The target was a bacterial MarR family transcriptional regulator.

Target sequence: MNDAASKKEFARDAAPALRDAPGGSARLTRTLLHAREAVMRQLRPHLRMHGLTEQQWRVLSELTTVTEIAASDLAASTCLRASSLSRIIKDLEYRGLIARRAQLEDLRRTLVSITQRGNNLLHQIEPVSAQIRADVAGRFGADRLDSLAELADDLVAACGGPQAGDDDGE

Starting minibinder sequence: MKVKGEHKGKKSNVMYKVYLNDENISFAYAEKKDGELTSGAYEFKNLEEIKKFAETTDELTDDVKKALKEGIKKVEEKLQ

The two are predicted to dock like this:
Amino acid sequence: MNDAASKKEFARDAAPALRDAPGGSARLTRTLLHAREAVMRQLRPHLRMHGLTEQQWRVLSELTTVTEIAASDLAASTCLRASSLSRIIKDLEYRGLIARRAQLEDLRRTLVSITQRGNNLLHQIEPVSAQIRADVAGRFGADRLDSLAELADDLVAACGGPQAGDDDGE
Amino acid sequence: MKVKGEHKGKKSNVMYKVYLNDENISFAYAEKKDGELTSGAYEFKNLEEIKKFAETTDELTDDVKKALKEGIKKVEEKLQ
Repeated sequence: MNDAASKKEFARDAAPALRDAPGGSARLTRTLLHAREAVMRQLRPHLRMHGLTEQQWRVLSELTTVTEIAASDLAASTCLRASSLSRIIKDLEYRGLIARRAQLEDLRRTLVSITQRGNNLLHQIEPVSAQIRADVAGRFGADRLDSLAELADDLVAACGGPQAGDDDGE
Repeated sequence: MKVKGEHKGKKSNVMYKVYLNDENISFAYAEKKDGELTSGAYEFKNLEEIKKFAETTDELTDDVKKALKEGIKKVEEKLQ
């Protein structure tokens, strides 16, 4: 019947409150997980409409900030396992959204860049990201959100800086 | 070339982007209405086709259609 260019997905229920959580570091990691999910849950349905997983979107988004990047550096900046990133790079390259080239003798490195087609796809998603950012800033406070992001960056730096991760739950 | 904007309508708020390159022109939007977020994206071969869509489509809410027309106008102004 109607094949609309977009599909509507209703907003998810609010996450359960974290009551009686233990103090210290145990509470921190659980709270950070829920905070990330609160934002990303809103975005995922819209990514799916464009055939993207959250991890793929993360890779594409990171590539917009550089001209070209080694895959090992990309794994760190996206917090992905090398094996997961390798699979994602293959999929995105197959779709024409990124390009890669080998550096031969110097670094034995694969260099990755976003294509115009990949950039066009991100432009199509950006209005959704903008609405989510505005909503979060309105509810939480734009200055508070900036401060939270800075503190999170500081924590990462104190713990050795961005590193490749394990995010198989995608 | 790209333009973006926000259309605050009677019933909803629409954030949008129009992106024009050598191969095509696209319109993307996200509409927030009654706490619900919906979105869409369309690609067209050229400016003529997106303008025809803006005048003839019944696939968009009134607020999104107004956002599209605003985006097209911004593109036309930049092309002058």

All structures and changes in binding were predicted computationally, and none was confirmed by measurement.

Adding S39D to the starting binder was predicted to make binding far weaker. The binder's Ser39, on strand 4, had formed a hydrogen bond with the target's His46, whereas the mutant could not be placed reliably on the target. The site may suit a small, neutral hydroxyl better than a carboxylate, which is costly to strip of water.

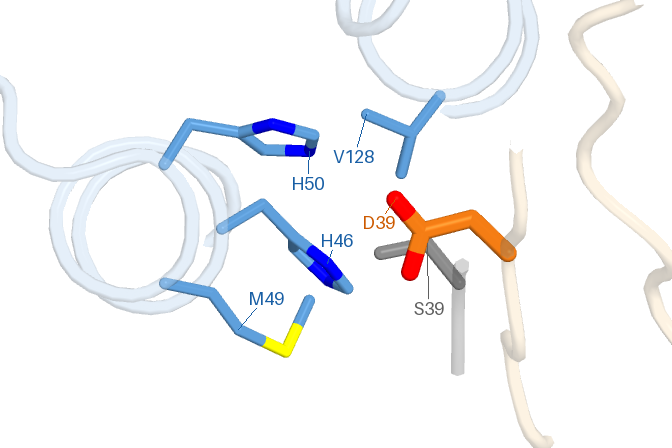
S39D, with the old side chain in gray, the new one in orange, and target residues His46, Met49, His50 and Val128 in blue. In every panel, a dashed line is a polar contact in that particular model; the text follows the consensus of the predictions, so the two can differ.

Predicted binding after T38S was essentially unchanged, and the swap was not kept. Threonine and serine at this strand 4 position both only grazed the target's His46, suggesting that the threonine methyl group contributed little.

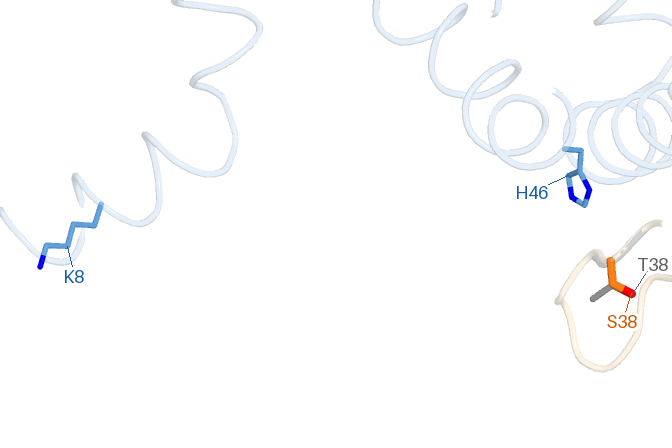
T38S, shown with target residues Lys8 and His46.

When it came to Y42F, computed binding stayed about where it was. Neither ring at this strand 4 position made a lasting contact with the target, so removing the hydroxyl had no evident cost. The starting design remained the incumbent, the best design so far.

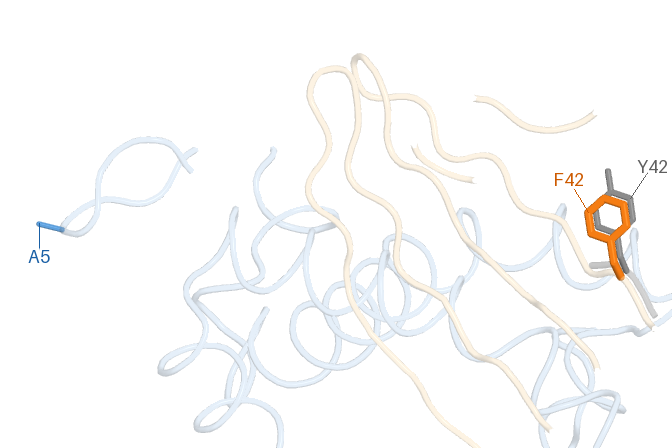
Y42F, shown with the target's Ala5.

The binder with Y29R was expected to bind far less avidly than the incumbent. On strand 3, both tyrosine and arginine merely brushed the target's Pro127, and the mutant even gained a salt bridge between binder Lys8 and target Glu126. These contacts did not explain the loss, though the aromatic ring may have supported the binder's own fold.

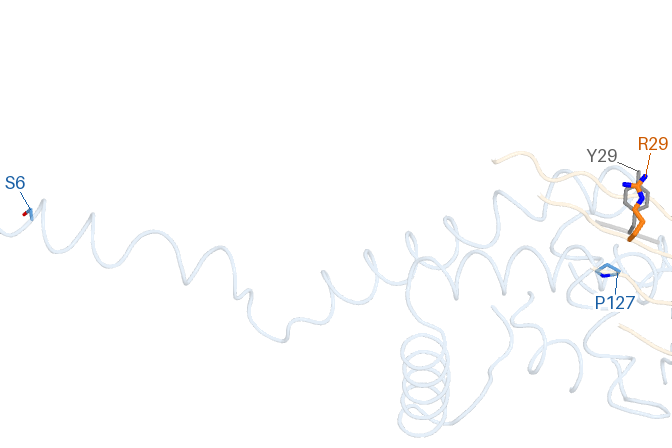
Y29R, shown with target residues Ser6 and Pro127.

Introducing N24I was predicted to tighten binding, and this mutant became the incumbent. The binder's Asn24, on strand 3, had scarcely reached the target's Asn120, whereas isoleucine packed against it. The gain plausibly came from this closer fit, perhaps helped by the preference of β-branched residues for strands.

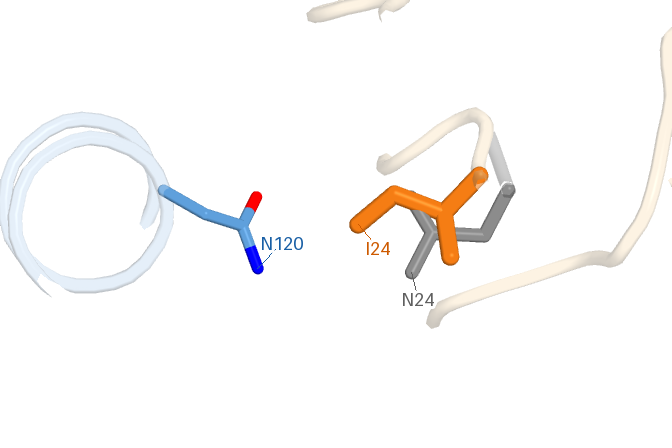
N24I, shown with the target's Asn120.

Modelled binding after M15F was about the same, so methionine was retained. The binder's Met15, on strand 2, had rested against target Ala130 and Gln131, and phenylalanine extended that patch to Pro127 and Ala134. Elsewhere, binder Lys32 gained packing against target Gln131 while binder Ala30 lost it. The larger ring apparently redistributed contact without a net benefit.

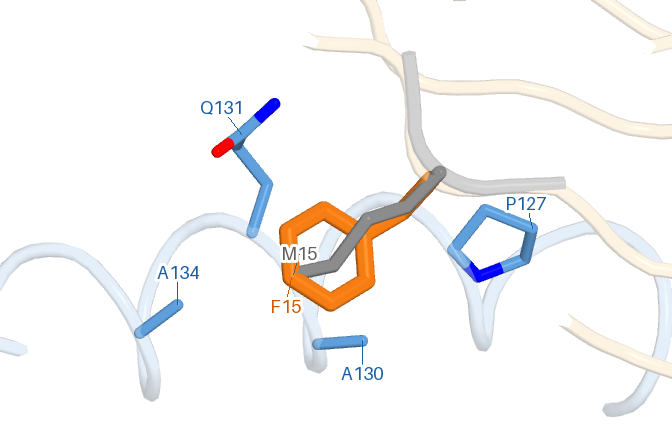
M15F, shown with target residues Pro127, Ala130, Gln131 and Ala134.

In the case of A30Q, predicted binding became much worse. The binder's Ala30, on strand 3, had nestled against target Pro127, Val128 and Gln131, with a backbone hydrogen bond to Gln131. No dependable bound arrangement emerged for the mutant. The strand probably lay too close to the target helix to admit a long side chain.

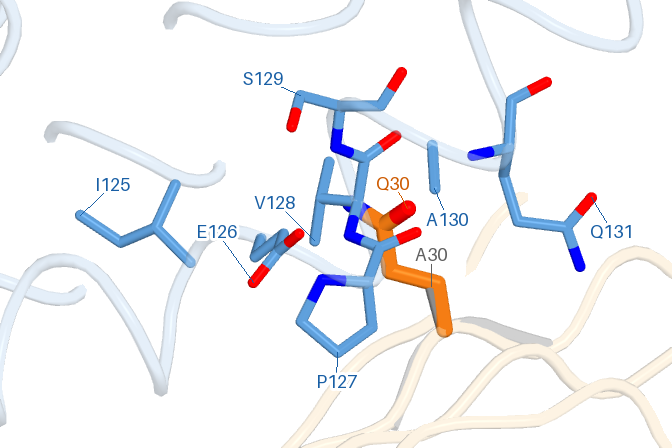
A30Q, overlaid on the earlier design's pose, with target residues Ile125 to Gln131.

The binder carrying K2E was expected to bind more avidly than the incumbent, and replaced it. On strand 1, binder Lys2 had simply leaned against the target's His123, whereas glutamate formed a hydrogen bond with it. A hydrogen bond also appeared between binder Glu23 and target Gln116. A carboxylate can accept a hydrogen bond from histidine, which may have made it the better partner.

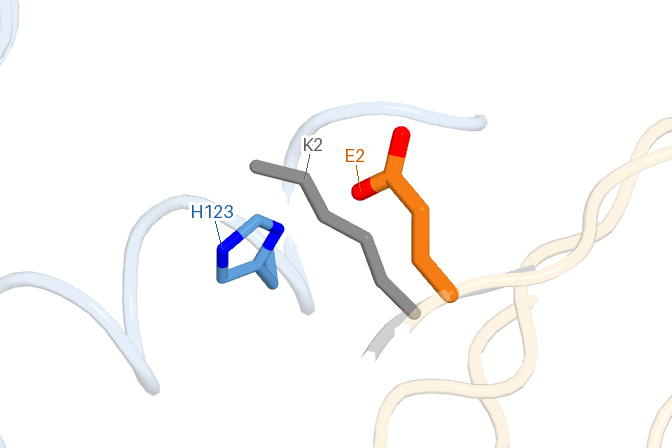
K2E, shown with the target's His123.

Adding A41P was predicted to weaken binding greatly. The binder's Ala41, on strand 4, had sat against the target's Gln124, and the mutant's position on the target was uncertain. Proline lacks a backbone amide hydrogen and restricts backbone geometry, so it may have distorted the strand at a close-fitting site.

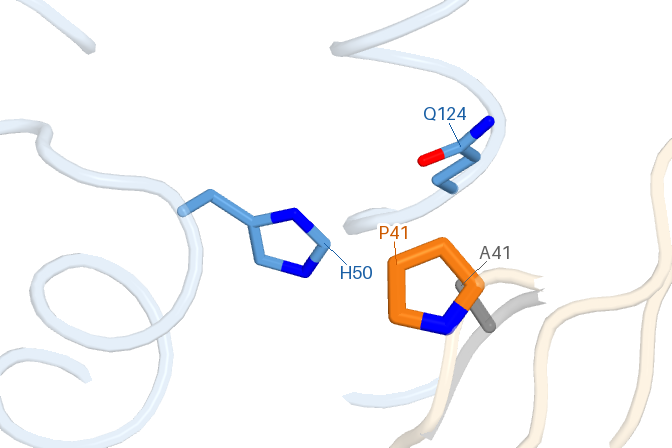
A41P, overlaid on the earlier design's pose, with target residues His50 and Gln124.

Computed binding after Y19K was sharply reduced. In the incumbent, Tyr19 on strand 2 hydrogen-bonded to target Asn119 and packed against Asn120 and His123. Lysine still touched His123 and formed a hydrogen bond to Asn120, but neighbouring contacts fell away: binder Asn21 and Ile24 lost their hold on target Asn120, and binder Glu23 lost its bond to target Gln116. The broad, rigid ring appeared to organize this patch in a way that a flexible lysine could not.

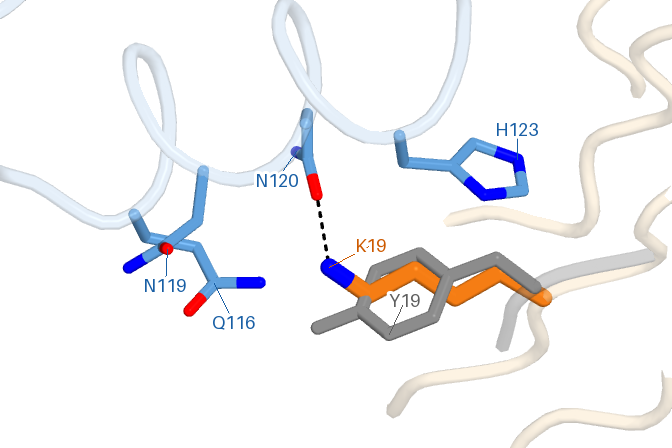
Y19K, shown with target residues Gln116, Asn119, Asn120 and His123.

As for K32P, predicted binding stayed roughly level, and the swap was not adopted. The binder's Lys32, on strand 3, had formed a salt bridge with target Asp135 while lying near the similarly charged target Arg139. Proline instead packed against target Gln131, which lost its hydrogen bond to binder Asn13. The new packing and relief from repulsion may have offset the lost polar contacts.

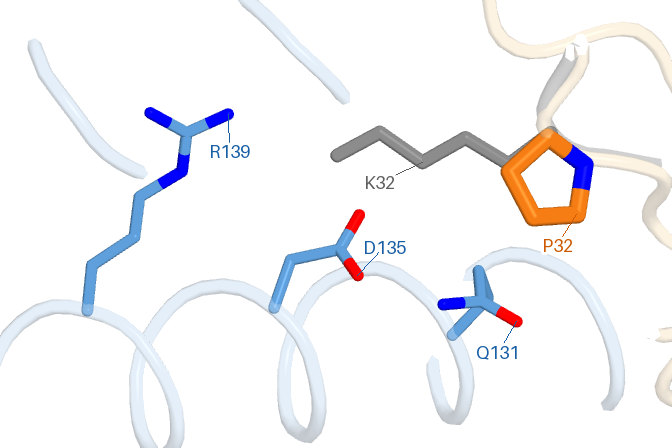
K32P, shown with target residues Gln131, Asp135 and Arg139.

The binder with Y29W was expected to bind about as avidly as the incumbent, which stayed in place. Binder Tyr29 had made only glancing contact with target Pro127 and Val128, and tryptophan skimmed Pro127 alone. Together with the arginine mutant, this suggested that the position favored an aromatic side chain for reasons other than direct contact.

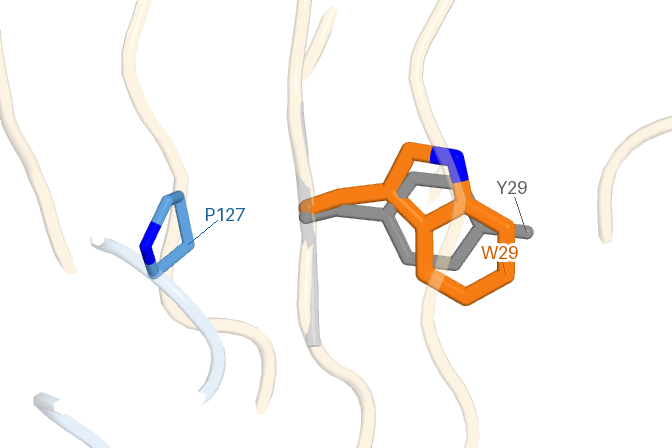
Y29W, shown with the target's Pro127.

Introducing M15L was predicted to make binding tighter, and the swap was carried forward. In the incumbent, Met15 lay against target Ala130, Gln131 and Ala134, and leucine kept only Ala130 and Gln131. The hydrogen bonds from binder Glu2 to target His123 and from binder Asn13 to target Gln131 disappeared, as did the packing of binder Ala30 against target Pro127. The contacts therefore did not account for the gain. Leucine, less flexible than methionine and smaller than phenylalanine, may have settled more readily onto this surface.

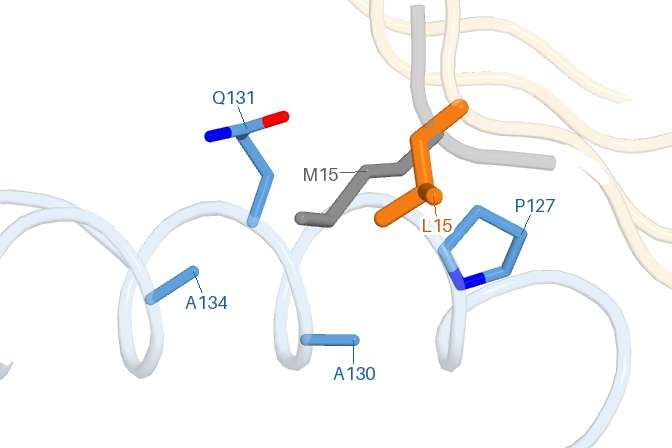
M15L, shown with target residues Pro127, Ala130, Gln131 and Ala134.

Modelled binding after K17T was reduced. The binder's Lys17, on strand 2, had lain along target His123 and Glu126, with a hydrogen bond to the former and a salt bridge to the latter. The shorter threonine packed only against target Pro127. Binder Lys4 took up a salt bridge with Glu126, and binder Tyr19 and Ala30 regained packing against target Asn120 and Pro127, respectively, but these contacts apparently did not replace the reach and charge of Lys17.

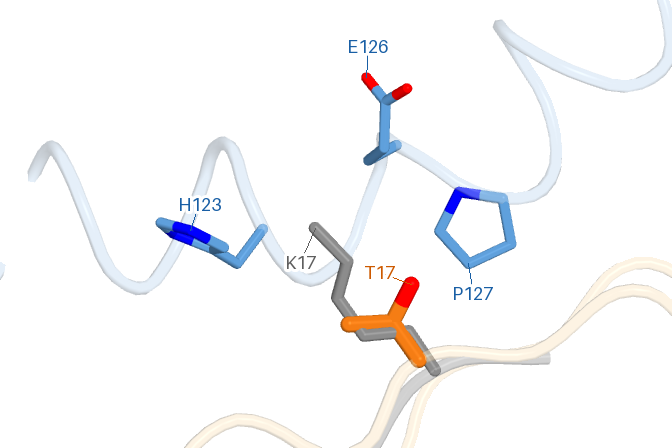
K17T, shown with target residues His123, Glu126 and Pro127.

When it came to A30W, computed binding became far worse. The binder's Ala30 had fitted against target Val128 and Gln131, and with tryptophan no trustworthy placement was found. Polar glutamine and aromatic tryptophan thus fared alike, pointing to size as the likely constraint.

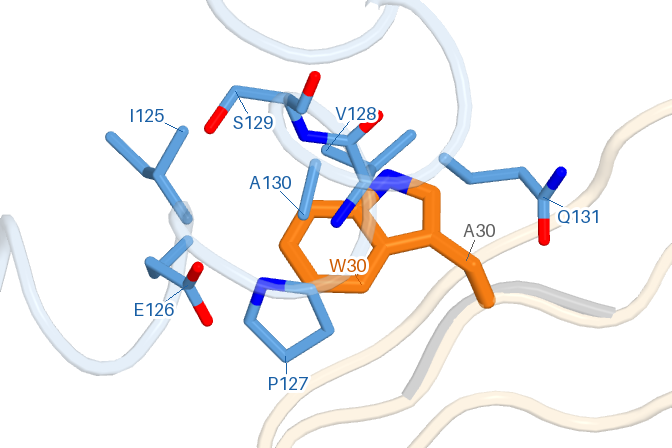
A30W, overlaid on the earlier design's pose, with target residues Ile125 to Gln131.

The binder carrying A41L was expected to bind much less avidly than the incumbent. Leucine contacted the target's Gln124 as alanine had, but binder Glu23, Ile24 and Ala28 lost their contacts with target Gln116, Asn120 and Gln124, respectively. Farther along the helix, binder Asn13 and Ala30 gained backbone hydrogen bonds to target Gln131, and Ala30 met target Pro127 again. The extra bulk may have tilted the sheet away from the Gln116 end of the helix.

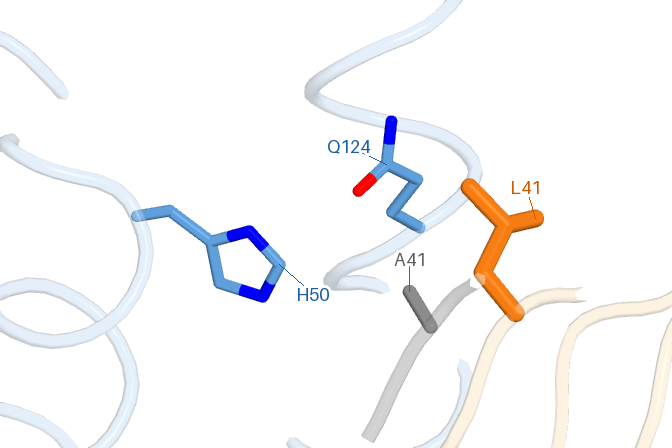
A41L, shown with target residues His50 and Gln124.

Adding E43I was predicted to make binding weaker. The binder's Glu43, on strand 4, had hydrogen-bonded to the target's Gln124, whereas isoleucine could only rest against it. Binder Lys32 also came near the like charge of target Arg139 again. The glutamine amide seemed better served here by a polar partner than by a hydrocarbon surface.

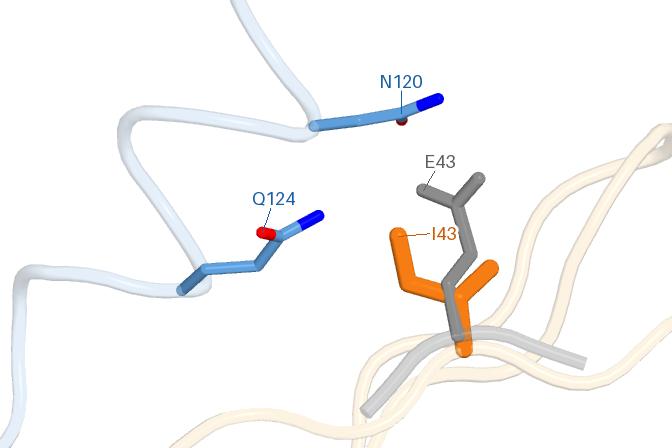
E43I, shown with target residues Asn120 and Gln124.

Predicted binding after E23D was reduced. The binder's Glu23, in a loop, had hydrogen-bonded to the target's Gln116, which aspartate, one methylene shorter, hardly reached. Binder Asn21 bonded to Gln116 instead, binder Tyr19 gained packing against target Asn120, and binder Asn13 gained a backbone hydrogen bond to target Gln131. Because the charge was conserved, lost reach was the likely cause, and the new contacts apparently did not compensate.

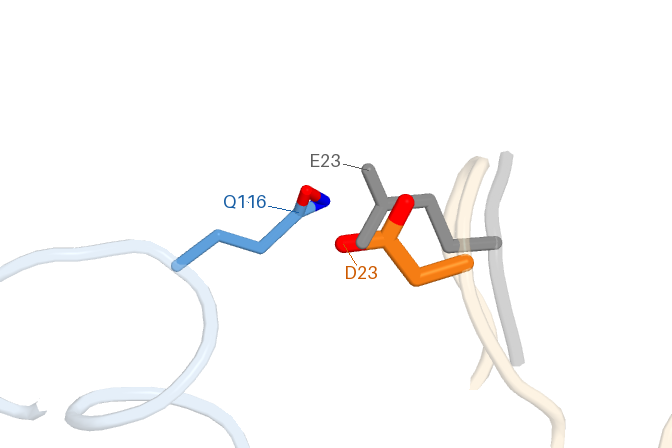
E23D, shown with the target's Gln116.

The best design overall carried N24I, K2E and M15L. It was predicted to bind far better than the starting design, and its interface was modelled with confidence.

Final sequence: MEVKGEHKGKKSNVLYKVYLNDEIISFAYAEKKDGELTSGAYEFKNLEEIKKFAETTDELTDDVKKALKEGIKKVEEKLQ

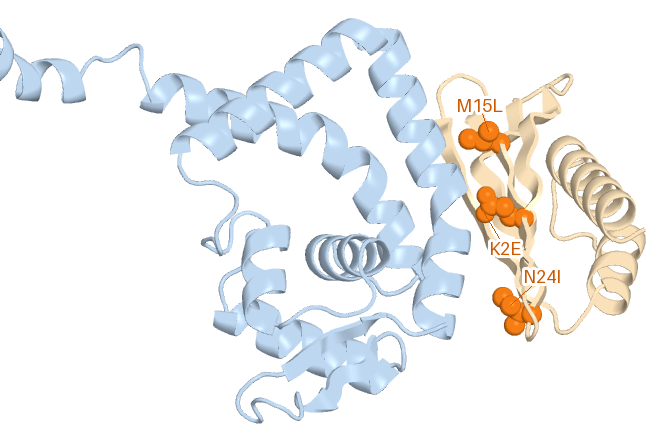
The whole final complex, with the target in pale blue, the binder in pale orange, and the side chains that differ from the start as orange spheres.

Overall, the predictions favored a binder that laid its sheet closely along the target's helical stretch from Gln116 to Asp135. The closest-fitting binder positions called for small residues: Ala30 against target Val128 and Gln131, Ala41 against target Gln124, and a neutral Ser39 bonded to target His46. Binder Ala28 and Leu37 also packed in this region but were not varied. On either side, medium-sized aliphatic residues were favored, with binder Leu15 against target Ala130 and Gln131 and binder Ile24 against target Asn120.

The target's polar surface was best matched by side chains with enough reach to bond to it: binder Lys17 for target His123 and Glu126, binder Tyr19 for target Asn119, and binder Glu23 and Glu43 for target Gln116 and Gln124. Glutamate was also preferred to lysine at binder position 2, although its hydrogen bond did not persist, and an aromatic ring was preferred at position 29. Positions 32, 38 and 42 tolerated the swaps tried. The predictions argued against adding bulk at binder position 30 or 41, placing proline at 41 or aspartate at 39, exchanging the rings at 19 and 29 for basic residues, shortening the side chain at 17 or 23, and making position 43 nonpolar.